Student: The target is an SgcJ/EcaC family oxidoreductase: MTVAEVDAVAQAFHDGVANRDAAGLASLYAENGRFLPAGMEPCEGRTEIQSAMQQLLDMGARSLDVEPLDVREAGDMTIEYGRYTLGIEPEGGEAMTEIGKYVVVHEAQQDGSTKIVLDIFNSNTPAG

The starting binder is a nanobody: EVQLVESGGGLVQAGGSLRLSCVASGITIDKSPMAWYRQPPGNERDWVATIFFGFKIYADSVKGRFTVSRDNAKNTLYLQMNSLEPEDTATYYCWDRPSEIWGQGTLVTVSS

Here is the predicted structure of the unmutated complex.
């Protein structure tokens, strides 16, 4: 993937959260993609990923900034390391920020698109 | 049917500790955003803590004193409450956002 293509995916994450578009967020993943949050079993496939994204939005996620920091190509795959900043306002609470890091693997699809096949991330906040 | 059952409340002296439990049935909590809320006597429910995606986030009034956690094998959410203050007196509820189900609550009374 080019730098511009990586940045377009980052913008799609930003826009998906801002527009509360769980389906749009899930569409960034391959049909067999895996979403790997800390402290839970993997979300497998777009249906589970869309449900997880909807729950994140419903929990109070308001903004997501994604900053790609390192991008490496390996055949049909692009490996991306970066930082995220998630703005959250829980119901009955105040706005707060979660900062973390991720590794994402993009894979070229048979239709010529590129989709996320693996997404692992975790918070920089110390485990309590 | 989704059920959430809180336990572990009681009377405790200021400075003391309690651990609340919320046992879930009818859902698997490992992929759900789970939260603790509390309702002080005569007041509305206030958010206390949320656990989701490995995020553990806390209201400012409890940060550093309370810890939310879960045991996925036991389908149980916990709230460890340390350095309790009289202002922590409330009925504590666990909340499963996807089902929109509240538990019955467990009363915590903190005396001077």
């Amino acid at each position: 993937m080019t730098v511009a293509e990586v940045d377009a995916v980052a913008q799609a994450f930003h826009d998906g959260v801002a527009n509360r578009d769980a389906a749009g967020l899930a569409s960034l993943y391959a049909e067999n993609g895996r979403f790997l949050p800390a402290g839970m079993e993997p979300c497998e496939g777009r249906t589970e990923i869309q449900s997880a994204m909807q729950q994140l939005l419903d929990m109070g996620a308001r903004s997501l900034d994604v900053e790609p920091l390192d991008v490496r190509e390996a055949g049909d795959m692009t490996i991306e390391y970066g930082r995220y900043t998630l703005g959250i306002e829980p119901e009955g609470g105040e706005a707060m920020t979660e900062i973390g890091k991720y590794v994402v693997v993009h894979e070229a699809q048979q239709d010529g698109s590129t989709k996320i096949v693996l997404d692992i991330f975790n918070s920089n906040t110390p485990a309590g | 049917e989704v059920q959430l059952v809180e336990s572990g409340g009681g009377l405790v002296q200021a400075g003391g500790s309690l651990r609340l439990s919320c046992v879930a049935s009818g859902i698997t909590i490992d992929k759900s955003p789970m939260a603790w809320y509390r309702q002080p006597p005569g007041n509305e429910r206030d958010w206390v803590a949320t656990i989701f995606f490995g995020f553990k986030i806390y209201a400012d009034s409890v940060k550093g004193r309370f810890t939310v956690s879960r045991d996925n094998a036991k389908n149980t959410l916990y709230l460890q409450m340390n350095s309790l203050e009289p202002e922590d007196t409330a009925t504590y509820y666990c909340w499963d956002r996807p089902s929109e189900i509240w538990g019955q609550g467990t009363l915590v009374t903190v005396s001077s």

How does it sit?

Tutor: Its CDR2 loop places Phe52, Phe53, Phe55 and Ile57 against a largely hydrophobic target surface that includes Phe35, Leu56, Leu86, Met96 and Phe121. CDR1 and CDR3 meet the target helix carrying Gln55, Asp58 and Met59, while framework Tyr37 and Trp47 reach the loop around target Glu91. Numbering is sequential along each chain, without an antibody scheme. All structures and binding effects here come from computation, not measurement.

Student: Which way does the binder edit Phe53→Met shift affinity?

Tutor: Upward; affinity likely rises, and this candidate becomes the incumbent, the base for further edits. Methionine keeps the ring's contacts with target Phe35, Pro37 and Ala52, but gives up Met40, Leu56 and Phe121. A flexible hydrophobic chain may fit more comfortably, though the contacts alone don't explain the gain.

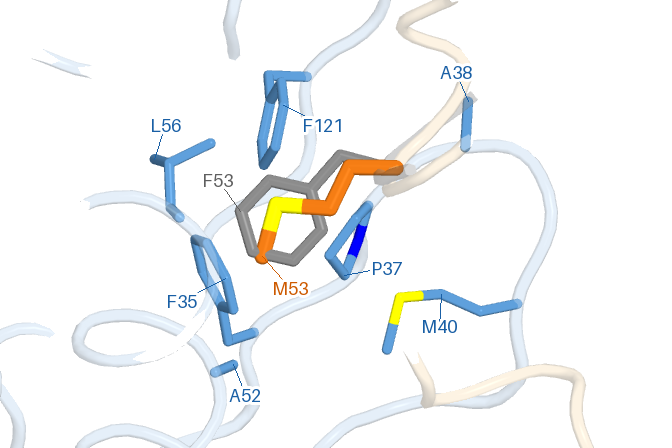
Binder Phe53→Met, with the old side chain gray, the new one orange, and target residues including Phe35, Pro37 and Ala52 blue. These views use one predicted model apiece and draw its polar contacts as dashes; the text goes by what most predictions agree on, which may be fewer bonds.

Student: What is the expected outcome of Phe55→Tyr?

Tutor: Probably diminished binding, so phenylalanine stays. Tyrosine hydrogen-bonds to target Glu98 and reaches Ile88, but leaves Phe121 and Ser123. Burying a hydroxyl near target Leu56 and Leu86 may cost more than the bond repays.

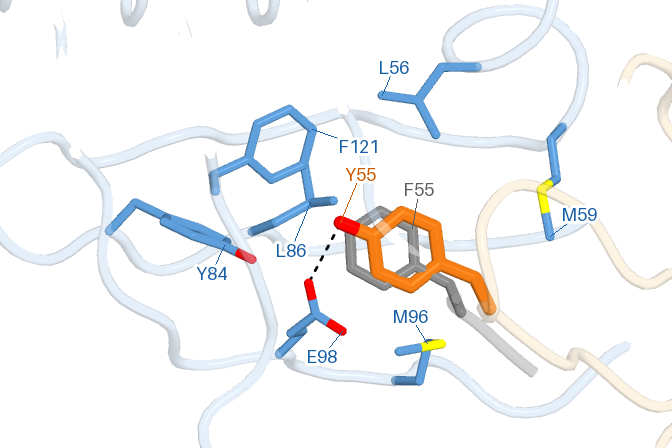
Binder Phe55→Tyr among target Leu56, Leu86, Glu98 and Phe121.

Student: Does Met53→Val strengthen binding?

Tutor: No, predicted binding weakens, and methionine remains. Valine still touches target Phe35 and Pro37 but misses Ala52, suggesting that its short, branched side chain cannot span the site.

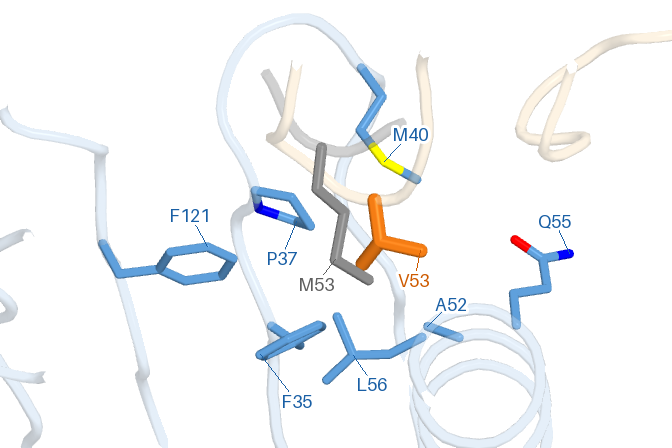
Binder Met53→Val beside target Phe35, Pro37 and Ala52.

Student: In which direction does Ile57→Leu move affinity?

Tutor: Upward, by prediction, making this the incumbent. Leucine keeps target Ile88 and Met96 and trades Pro90 for Glu98. Binder Tyr37 regains a hydrogen bond to the target's Glu91 backbone, and binder Trp47 again meets target Met96. Moving the side chain's branch may help the neighboring framework settle.

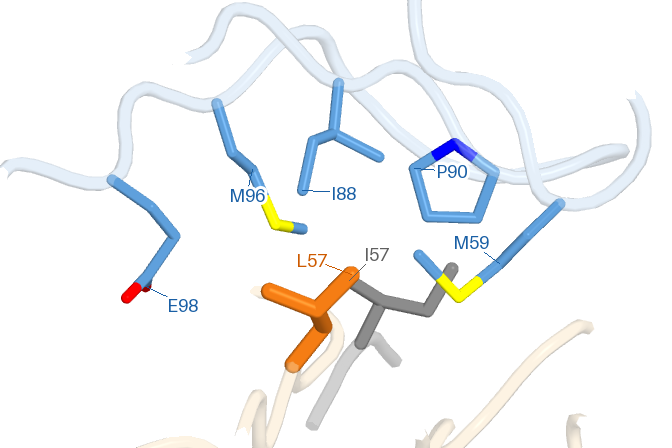
Binder Ile57→Leu with target Ile88, Pro90, Met96 and Glu98.

Student: What should we expect from Arg97→His in CDR3?

Tutor: Probably unchanged binding, so arginine stays. Histidine preserves the packing and backbone hydrogen bond with target Asp58 but loses the salt bridge to target Glu91, which therefore seems to contribute little.

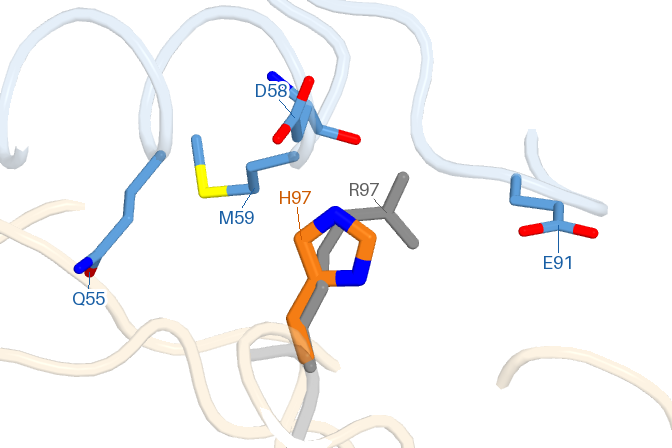
Binder Arg97→His near target Asp58 and Glu91.

Student: Does Phe55→Met tighten binding?

Tutor: No, modelled binding stays about the same, and the incumbent stands. Methionine retains target Leu86 and Glu98, adds Ile88, and loses Tyr84, Phe121 and Ser123. Nonpolar character appears to matter more here than an aromatic ring.

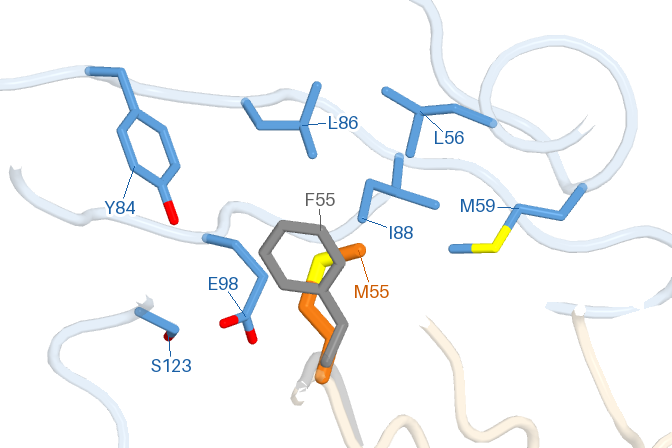
Binder Phe55→Met among target Tyr84, Leu86, Ile88 and Glu98.

Student: Which way does Thr50→Arg in CDR2 shift affinity?

Tutor: Sharply downward in the prediction, so threonine stays. Both residues touch target Met59, but with arginine, binder Pro33, Tyr37 and Trp47 lose their respective contacts with target Met59, Glu91 and Met96. Although Trp47 picks up a bond to that Glu91 backbone, the long, charged side chain plausibly disturbs how the binder seats.

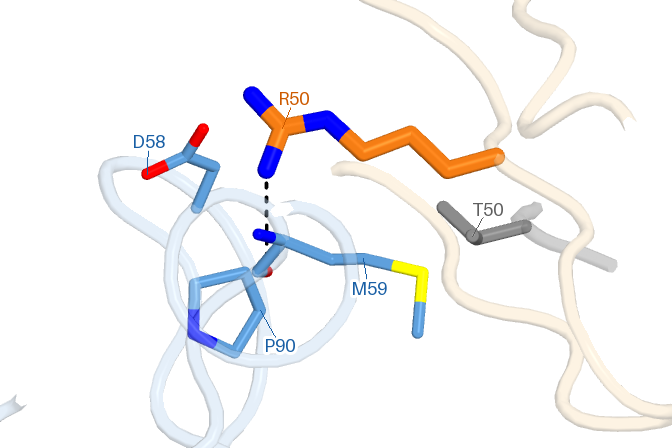
Binder Thr50→Arg beside target Asp58, Met59 and Pro90.

Student: What is the likely result of Lys56→Thr?

Tutor: Probably similar binding, and the edit is not carried forward. Lysine has no lasting target contact, and threonine only grazes target Pro126 and Gly128. This CDR2 position seems peripheral.

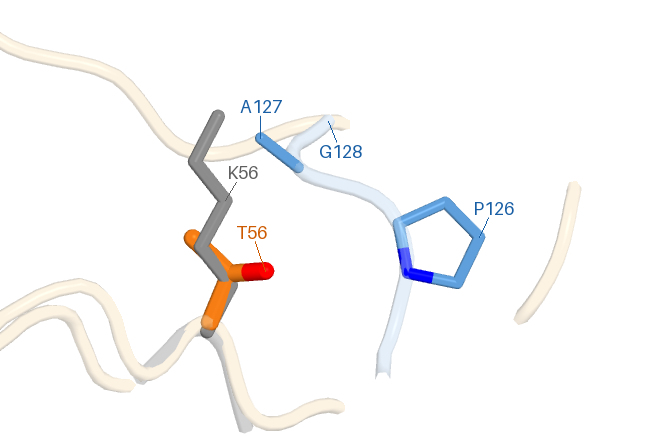
Binder Lys56→Thr near target Pro126, Ala127 and Gly128.

Student: With binder Leu57 now present, does Phe55→Tyr strengthen binding?

Tutor: No, computed binding gets much weaker, and phenylalanine remains. Tyrosine again bonds to target Glu98, while losing Tyr84, Phe121 and Ser123. Methionine loses those same contacts without evident penalty, which points toward the hydroxyl and the adjustments it demands. Binder Tyr37 also loses its bond to target Glu91.

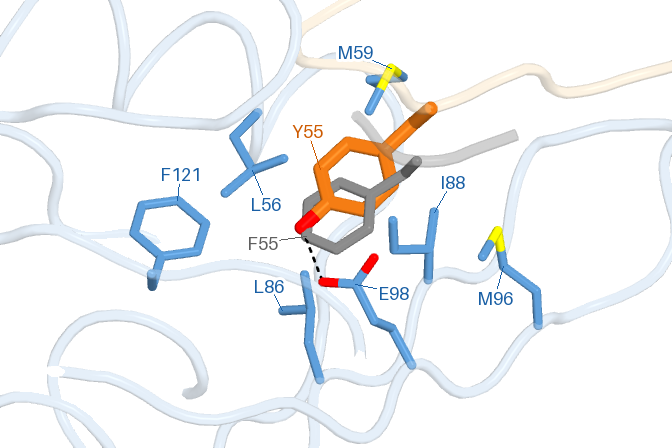
Binder Phe55→Tyr with target Met59, Leu86, Glu98 and Phe121.

Student: Where does Arg97→Asn take affinity?

Tutor: In neither direction; affinity is likely unchanged, and the incumbent holds. Asparagine merely brushes target Asp58 and Met59, without arginine's hydrogen bond or salt bridge. Neither interaction looks essential in this design.

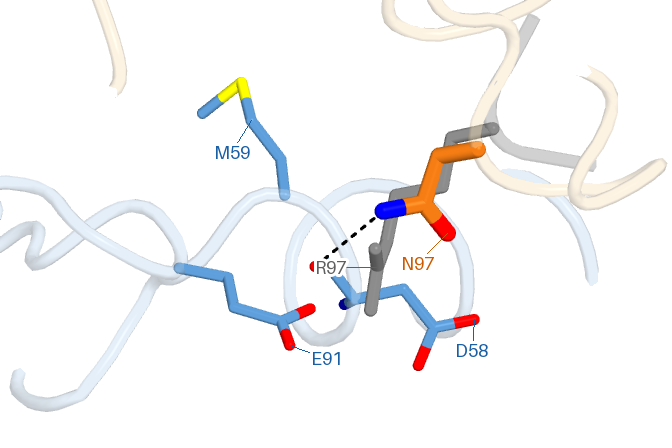
Binder Arg97→Asn near target Asp58, Met59 and Glu91.

Student: What outcome is expected for Phe52→His?

Tutor: Probably weaker binding, so phenylalanine is kept. It lies against target Gln55, Leu56 and Met59, whereas histidine holds only Met59. The smaller, more polar ring seems a poorer cover for this helix face.

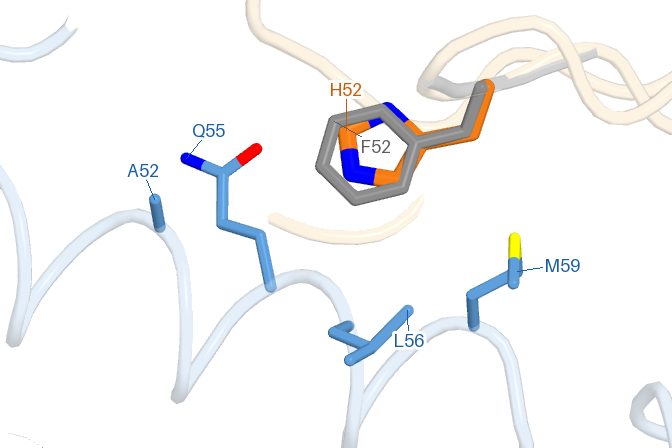
Binder Phe52→His beside target Gln55, Leu56 and Met59.

Student: Does Asp30→Tyr in CDR1 improve binding?

Tutor: No, binding is predicted to weaken, and aspartate stays. Aspartate skims the target loop from Gly39 to Glu41, while tyrosine rests against Met40 and Glu41. That added contact leaves the decline unexplained.

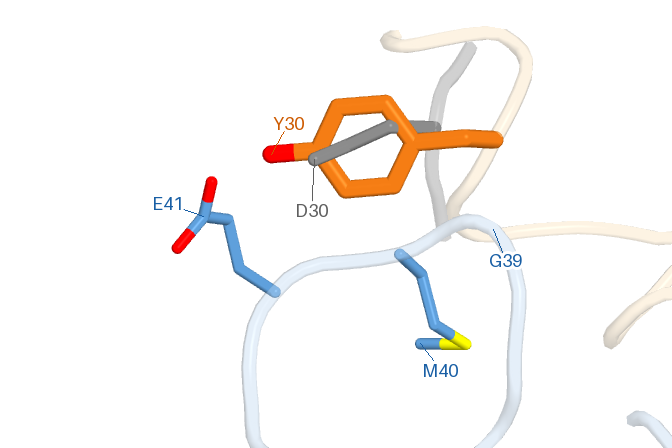
Binder Asp30→Tyr with target Gly39, Met40 and Glu41.

Student: Which way does Gly54→Asp move affinity?

Tutor: Downward; affinity likely drops steeply, so glycine remains. Its backbone hydrogen-bonds to the backbone of target Ala38. The aspartate candidate cannot be placed reliably on the target, so any explanation is tentative: this close approach may leave no room for a charged side chain, or require a backbone shape that favors glycine.

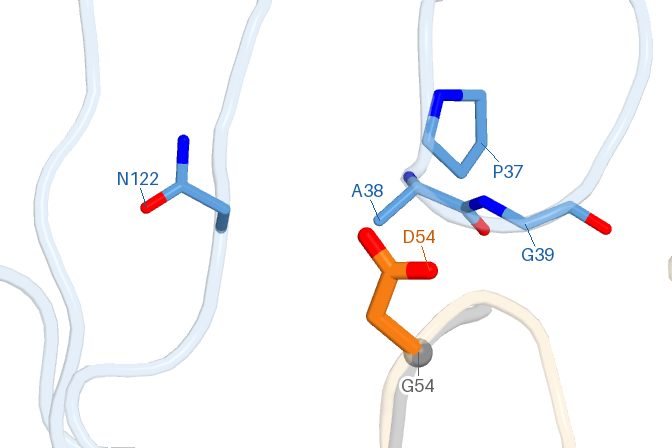
Binder Gly54→Asp, laid onto the incumbent's pose, near target Pro37, Ala38 and Gly39.

Student: What should Asp30→Val do to binding?

Tutor: Probably diminish it, leaving the incumbent in place. Valine makes firmer contact with target Met40, while binder Lys31 loses its own. Since tyrosine also fares worse, this edge position may prefer a small polar residue.

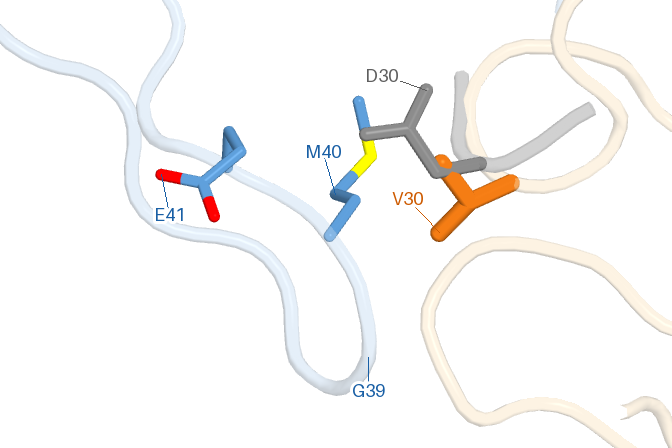
Binder Asp30→Val beside target Gly39, Met40 and Glu41.

Student: Does Pro33→Leu in CDR1 strengthen binding?

Tutor: Yes, predicted binding strengthens, and this candidate becomes the incumbent. Leucine keeps proline's contacts with target Gln55 and Met59, and the backbones of binder Leu33 and Lys31 both gain hydrogen bonds to Gln55. Proline lacks a backbone NH and restricts loop shape, so replacing it plausibly enables those bonds. They may outweigh the contacts that binder Tyr37 and Trp47 lose around target Glu91.

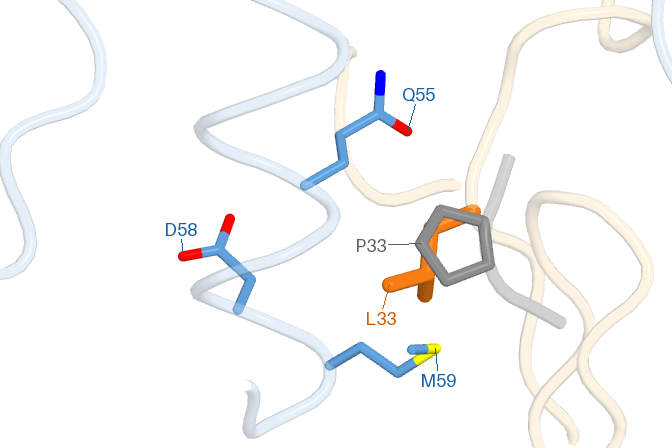
Binder Pro33→Leu with target Gln55, Asp58 and Met59.

Student: In which direction does Arg97→Ala shift affinity?

Tutor: Downward; affinity likely falls, so arginine stays. In this incumbent it forms a salt bridge with target Asp58, whereas alanine makes no persistent contact, and binder Lys31 loses its bond to target Gln55. Histidine and asparagine are tolerated earlier, so some reach toward the helix may suffice, though the background now differs.

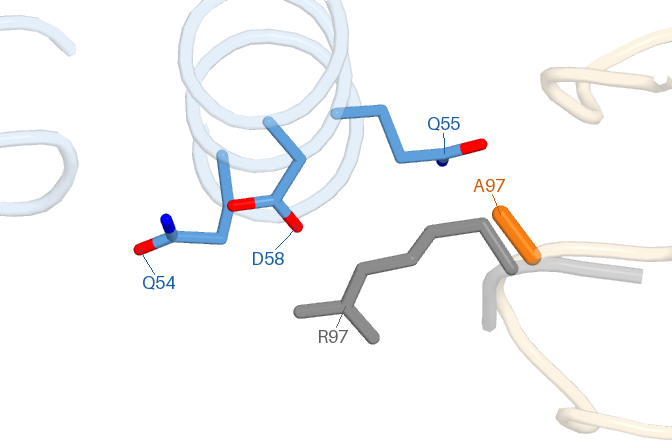
Binder Arg97→Ala near target Gln54, Gln55 and Asp58.

Student: What is the expected outcome of Leu33→Tyr?

Tutor: Probably reduced binding, and leucine is retained. Tyrosine preserves leucine's contacts and adds target Asp58, but the bond from binder Lys31 to target Gln55 disappears. The larger ring may nudge CDR1 out of position.

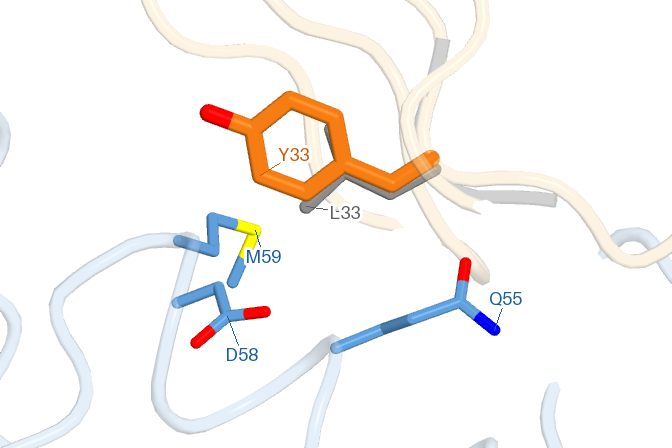
Binder Leu33→Tyr beside target Gln55, Asp58 and Met59.

Student: Which design is best overall?

Tutor: The one combining Pro33→Leu, Phe53→Met and Ile57→Leu. It is predicted to bind far better than the start, with a confidently modelled interface. Its sequence is: EVQLVESGGGLVQAGGSLRLSCVASGITIDKSLMAWYRQPPGNERDWVATIFMGFKLYADSVKGRFTVSRDNAKNTLYLQMNSLEPEDTATYYCWDRPSEIWGQGTLVTVSS

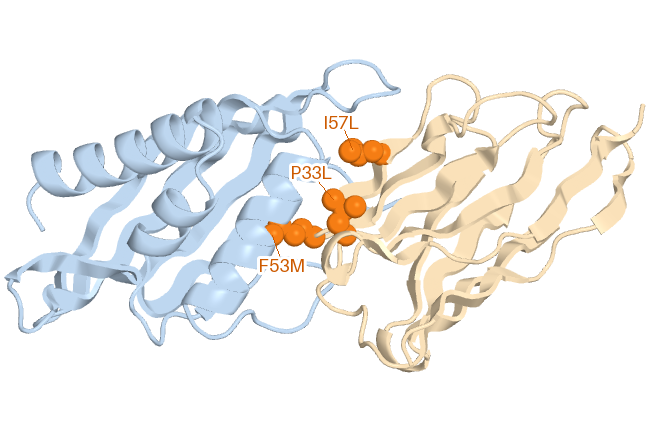
The final complex, with the target pale blue, the binder pale orange, and binder Leu33, Met53 and Leu57 as orange spheres.

Student: What does this target want from a binder?

Tutor: The predictions favor a hydrophobic CDR2: Phe52 on the target helix, flexible Met53 reaching target Phe35, Pro37 and Ala52, phenylalanine or methionine at 55, and leucine at 57. Gly54 supplies the backbone bond to target Ala38. In CDR1 they favor Leu33, with backbone bonds to target Gln55, and keeping Asp30. Binder position 97 accepts several polar side chains that reach target Asp58.

They weigh most heavily against arginine at binder position 50, aspartate at 54 and tyrosine at 55. They also disfavor tyrosine or valine at 30, tyrosine at 33, histidine at 52, valine at 53 and alanine at 97. Overall, they reward well-fitted nonpolar side chains and backbone hydrogen bonds over added bulk.